Mutational analysis of a minibinder against a Bacteroides prephenate/arogenate dehydrogenase family protein

Target sequence, possibly one domain of the full protein: MRILILGAGKMGSFFTDVLSFQHETAVFDVNPHQLRFVYNTYRFTTLDEIKEFEPELVINAATVKYTLEAFRQVLPALPKDCIISDIASVKTGLKKFYEESGFRYVSTHPMFG

Starting sequence of the 77-residue binder: SSEFAKLLVALHVIIAYPQMAPPFNLNITIPPDDDDVEIEPSSPDATEEQKEAAKAAVEELKKRLKEILRRLKEEEQ

A model of the two together, with the target as the first chain:
Amino acid sequence: MRILILGAGKMGSFFTDVLSFQHETAVFDVNPHQLRFVYNTYRFTTLDEIKEFEPELVINAATVKYTLEAFRQVLPALPKDCIISDIASVKTGLKKFYEESGFRYVSTHPMFG
Amino acid sequence: SSEFAKLLVALHVIIAYPQMAPPFNLNITIPPDDDDVEIEPSSPDATEEQKEAAKAAVEELKKRLKEILRRLKEEEQ
């Protein structure tokens, strides 16, 4: 499966390491500096790279402040049958975004004690 | 750790979802100190056949997630 991961922080790097063994993965950030330590996966900074890749699934691993912005940056480049998802601990505005997006989605809320 | 285990459960659900081919979207909560996973399918224009399929898929997913969580807790020992 072609999987696009948003964000190159600890969480995005973890998902890339777990998934790249069995899936074709790419990590996106508009700031190339954020990708400087990303290995063994595609590193995208442009929407044209995303369009060429044709993601089947997007996993939003951006930090809480940037979760919605990350989706908005990439959504115009996604195939219409692409599935979008997140693991954000703070869901502010995500329900409305998902419902208005026109994409199928899986939103997850892992709660830590 | 349990934080790591919960991230793996979330990832498993996300990766399994496309292969389920469900007519609905999922909102999933994994509580902090509980083995129970809360799953809420969203199907605003679902037919009765789709609603029944959604119930069956949610029950199967809950069963799989409970087993995954149980195994991860045992491995932390």

The site combined a largely hydrophobic surface with an exposed strand. The binder's first helix lay against target helix residues M11, F14, F15, V18 and L19 and reached strand residues L57, I59, I83 and S85. Binder residues 26 to 30 formed backbone hydrogen bonds along the target segment from Y105 to M111, which was flanked by R104 and F112.

All structures and outcomes were computed, and none was tested experimentally. Each candidate was made from, and compared with, the parent sequence, meaning the best binder up to that point. Mutated positions refer to the binder.

The first candidate, Y to Q at position 17, was predicted to hurt binding severely. Binder Y17 had packed against target I83, R104 and V106 and hydrogen-bonded to R104. The variant could not be placed reliably, suggesting that a flexible, polar amide was a poor substitute beside this partly hydrophobic patch.

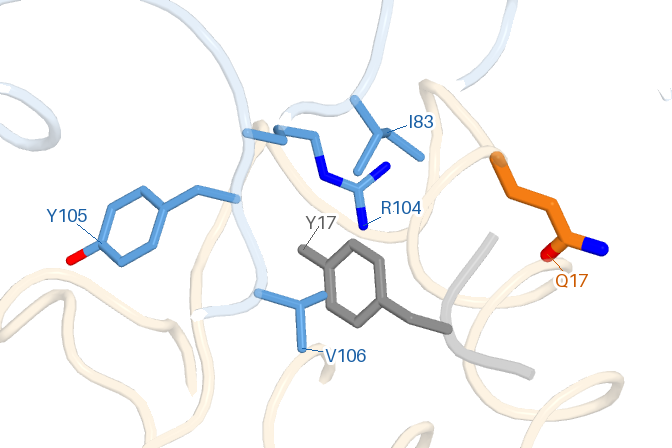
Y to Q at position 17, overlaid on the parent pose near target I83, R104 and V106, with the old side chain gray, the new one orange and target residues blue. Dashes in these pictures mark polar contacts in a single prediction; the text goes by what most predictions agree on, which may be fewer bonds.

With L to Y at position 7, the modelled grip on the target was essentially unchanged. Leucine had contacted target M11, F14 and F112. The larger ring gave up F14 and reached F15, I87 and P110, while binder K6 lost its hydrogen bond to the target M111 backbone. Gains and losses may have cancelled, and the parent sequence was kept.

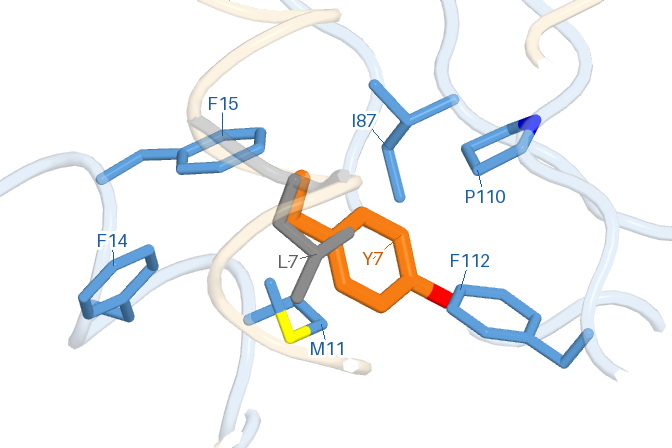
L to Y at position 7, with target M11, F14, F15, I87, P110 and F112.

The variant with N to G at position 25 was predicted to engage the target far less strongly than the parent sequence, and its pose was uncertain. Binder N25 had rested on target R104 and Y105 and hydrogen-bonded to the Y105 backbone. Glycine removed the side chain and probably also made the binder strand more flexible.

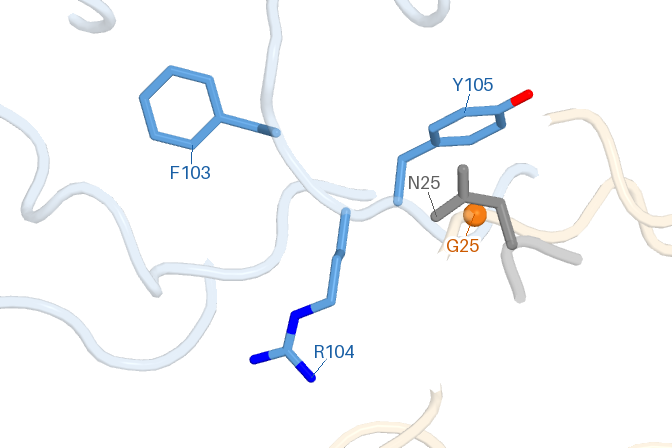
N to G at position 25, with target F103, R104 and Y105.

When A to N at position 10 was combined with L to I at position 26, the computed hold loosened greatly and no dependable pose emerged. Binder A10 had sat against target T108, and binder L26 had paired with the backbone of target Y105 and S107. Crowding by the polar asparagine or the altered branching at position 26 could have been responsible.

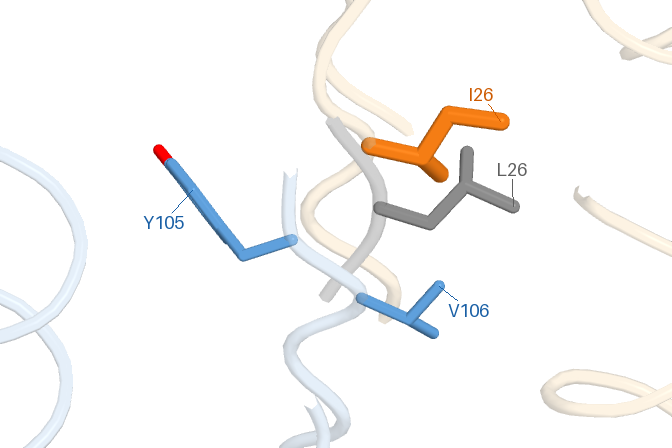
L to I at position 26, with target Y105 and V106.

L to I at position 7 together with L to Q at position 11 seemed very damaging to predicted binding, leaving the complex ill-defined. Binder L7 had contacted target M11, F14 and F112, and binder L11 had covered target F15, V18 and L19. An amide on that nonpolar surface was a plausible cause, although neither mutation was examined alone.

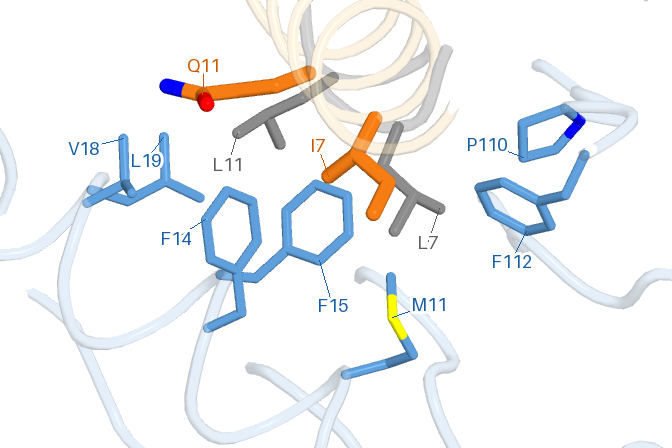
L to I at position 7 and L to Q at position 11, with target M11, F14, F15, V18, L19 and F112.

For I to L at position 28, the predicted grip neither tightened nor loosened. Leucine preserved the backbone hydrogen bonds to target S107 and H109, as expected for bonds that do not involve the side chain. It added packing against target T108 without evident benefit and was not adopted.

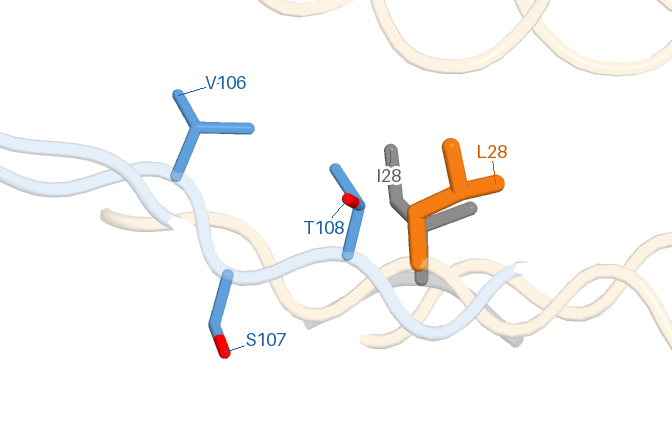
I to L at position 28, with target V106, S107 and T108.

The candidate carrying F to Y at position 4 and I to V at position 14 bound less strongly than the parent sequence in the prediction, with no reliable placement. Binder F4 had packed on target F14, and binder I14 had nestled among target L57, I59, S85 and T108. Valine may have underfilled that space, but the added hydroxyl at position 4 could also have contributed.

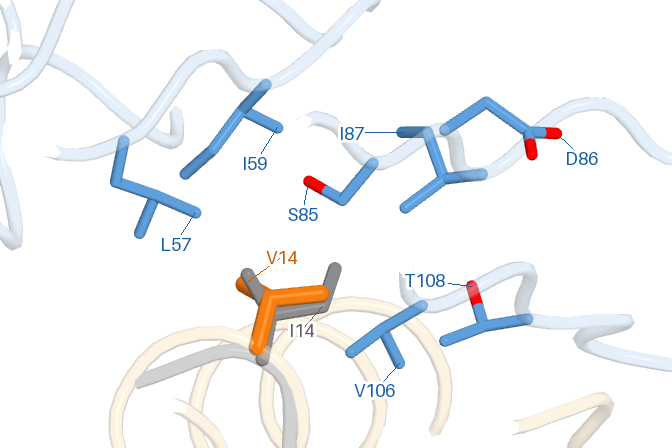
I to V at position 14, with target L57, I59, S85 and T108.

Given F to V at position 4 and L to H at position 26, the modelled hold weakened sharply and the binder's position became uncertain. The pair removed the aromatic partner of target F14 and put a polar ring into the strand paired with target Y105 and S107. Their effects could not be separated.

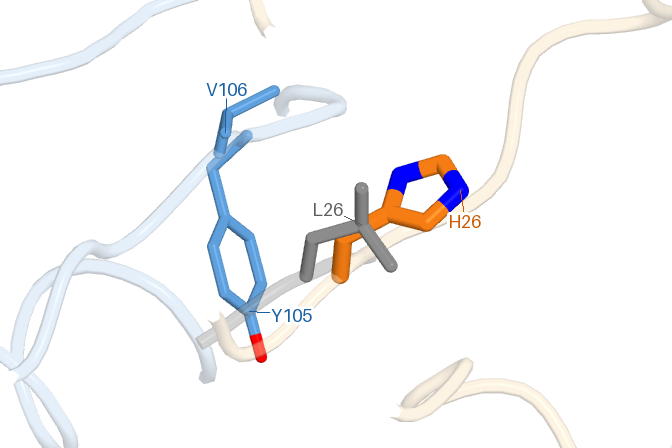
L to H at position 26, with target Y105 and V106.

I to V at position 28 appeared to help predicted binding. Valine kept the backbone bonds to target S107 and H109 and gained packing on T108, while binder K6 lost its bond to target M111. Leucine had also reached T108, so that contact alone did not explain the gain. A compact side chain with a strong preference for strands may simply have fitted better. This candidate became the parent sequence.

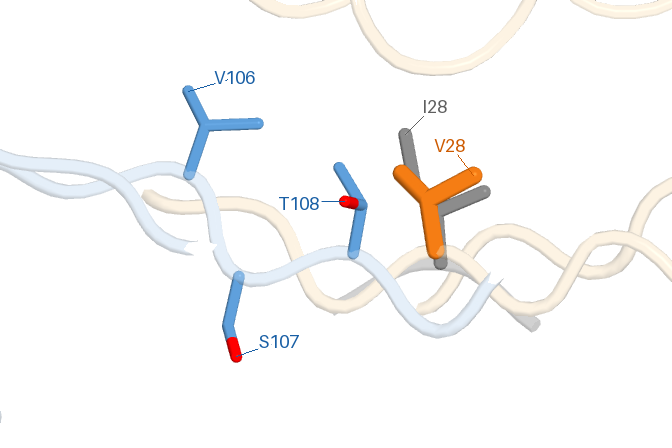
I to V at position 28, with target V106, S107 and T108.

With V to T at position 28 and I to L at position 30, the computed grip loosened markedly, and no pose was trustworthy. Binder V28 had packed on target T108, while binder I30 had touched target P110 and paired with H109 and M111. The added polarity at position 28 or the lower strand propensity at position 30 may have disturbed the pairing.

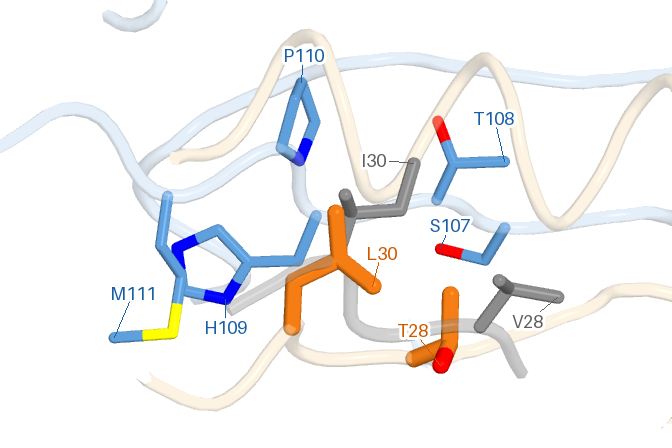
V to T at position 28 and I to L at position 30, overlaid on the parent pose along target S107 to M111.

The variant with E to L at position 3 and K to L at position 6 was predicted to bind much less strongly than the parent sequence and lacked a well-defined pose. Both original residues had packed on target F112, and binder K6 also on target M111. Long side chains with charged tips may have suited this edge by covering nonpolar groups while remaining solvated.

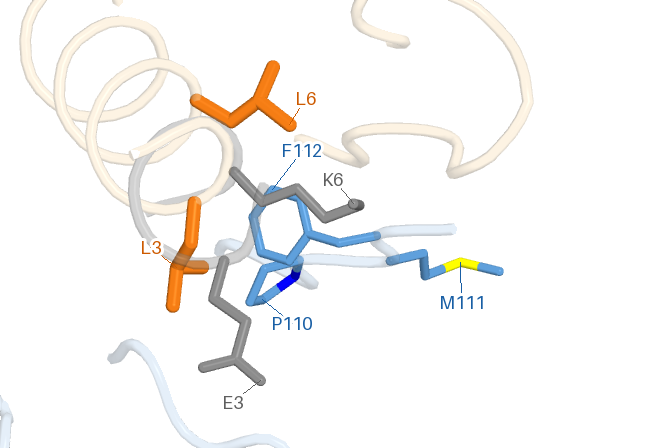
E to L at position 3 and K to L at position 6, with target P110, M111 and F112.

When E to W at position 3 accompanied V to Y at position 28, the expected hold fell steeply, and the binder could not be positioned with confidence. Bulky rings replaced the side chains that had met target F112 and T108, respectively. Crowding at either site was possible.

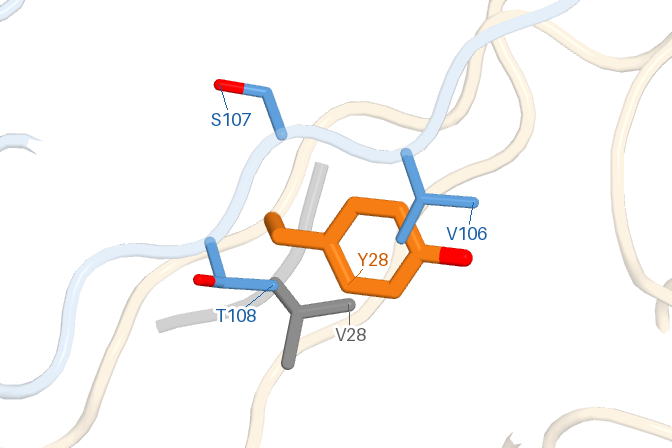
V to Y at position 28, overlaid on the parent pose near target V106, S107 and T108.

N to L at position 27 with V to L at position 28 seemed to hurt binding in the model. Position 27 only grazed the target before and after, and binder L28 kept the strand bonds and the contact with target T108. Binder K6 regained its bond to target M111, but binder L7 lost target F14 and F15, and binder L8 lost target V18. Since leucine at position 28 had earlier only matched isoleucine, giving up valine may have been enough to cause the decline.

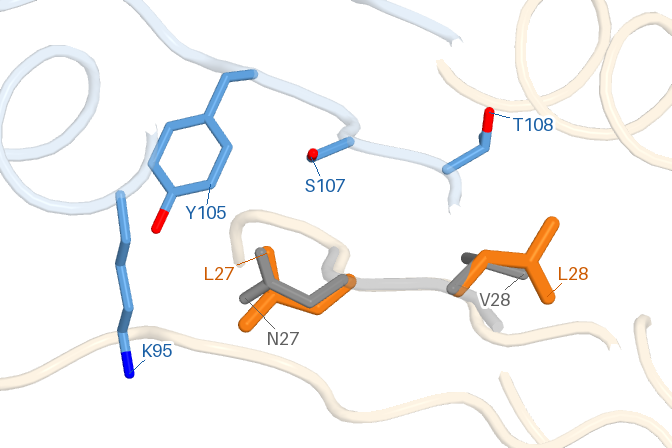
N to L at position 27 and V to L at position 28, with target K95, Y105, S107 and T108.

With Y to A at position 17 and A to P at position 21, the predicted grip tightened. Binder A17 retained target I83, gave up packing on R104 and V106, and hydrogen-bonded to R104 through its backbone. The backbone of binder M20 also gained a bond to R104, which binder P21 only brushed, where alanine had made no steady contact. Tyrosine was therefore dispensable in this context, despite the glutamine result. The smaller residue may have made room for R104 while proline stiffened the loop, but neither was isolated. Both mutations were carried forward.

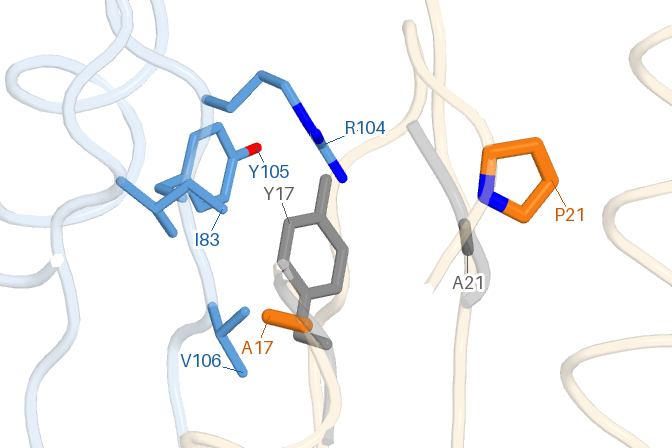
Y to A at position 17 and A to P at position 21, with target I83, R104, Y105 and V106.

The candidate with L to Y at position 7 and M to F at position 20 was computed to engage the target more strongly than the parent sequence. Binder Y7 again exchanged target F14 for I87 and P110 while contacting M11, F15 and F112, and binder F20 kept the backbone bond to target R104. Binder P32 gained target F112, whereas binder P22 and I30 lost packing on target R104 and P110, respectively. Because tyrosine alone had been neutral earlier, the gain could have reflected F20, the changed background or the combination. This candidate became the parent sequence.

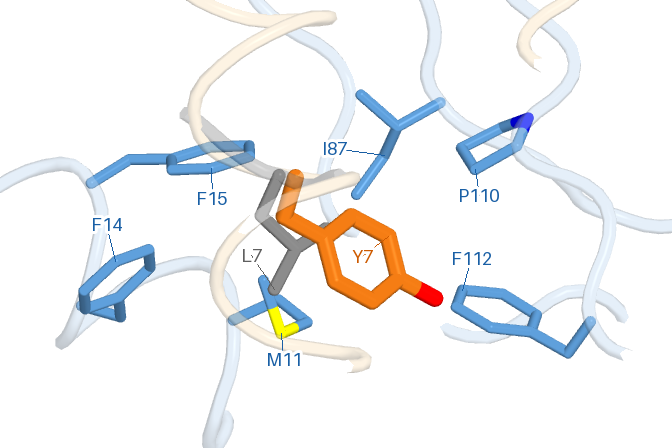
L to Y at position 7, with target M11, F14, F15, I87, P110 and F112.

Given K to A at position 6 and F to I at position 24, the modelled hold loosened. Binder A6 still touched target F112 but no longer reached M111. Position 24 lost its backbone hydrogen bond to target R104 and stayed only in marginal contact. Either loss could have mattered.

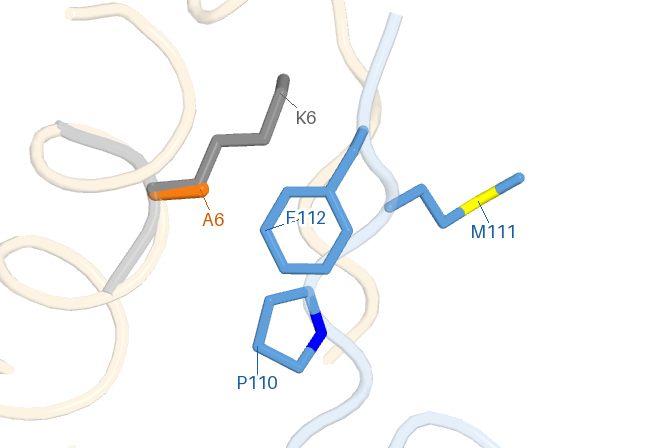
K to A at position 6, with target P110, M111 and F112.

Y to T at position 7 with L to F at position 26 was predicted to hurt binding greatly. Binder T7 touched only target F14 and F15, abandoning M11, I87, P110 and F112, and smaller contact changes occurred at binder K6, I30 and P32. Binder F26 kept the strand bonds and the packing on target V106. The emptied space around position 7 was the more apparent explanation, although a cost from F26 could not be excluded.

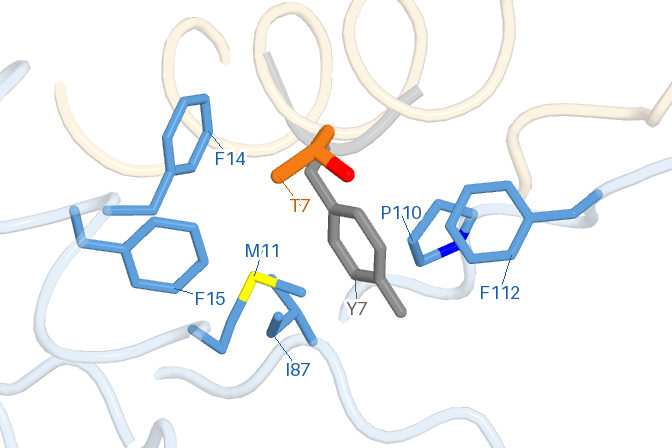
Y to T at position 7, with target M11, F14, F15, I87, P110 and F112.

The best design overall carried L to Y at position 7, Y to A at position 17, M to F at position 20, A to P at position 21 and I to V at position 28. It had a confidently modelled interface and was predicted to bind far better than the starting binder.

Final sequence: SSEFAKYLVALHVIIAAPQFPPPFNLNVTIPPDDDDVEIEPSSPDATEEQKEAAKAAVEELKKRLKEILRRLKEEEQ

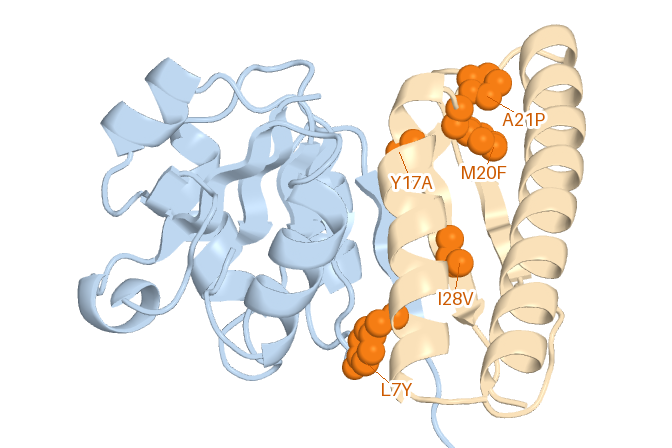
The final complex, with the target pale blue, the binder pale orange and side chains that differ from the start shown as orange spheres.

Overall, the predictions favored a hydrophobic helix face beside a paired strand. On the binder helix, this meant F4 against target F14, a large residue such as tyrosine or leucine at position 7 between target M11 and F112, L11 over target F15, V18 and L19, and I14 against target L57 and I59. A small A10 faced target T108, and the long, charged E3 and K6 bordered target F112. On the binder strand, the favored arrangement was N25 bonded to target Y105, with nonpolar L26, V28 and I30 pairing through their backbones; valine was the best residue tried at position 28. Target R104 was best met by backbone hydrogen bonds from a binder segment containing A17, F20, P21 and F24.

The clearest substitutions to avoid were glutamine at position 17 and glycine at position 25. The predictions also disfavored polar residues at positions 10, 11, 26 and 28, smaller residues at positions 4 and 14, threonine at position 7, an aromatic ring at position 28 and nonpolar replacements at positions 3 and 6, although that evidence came only from paired mutations.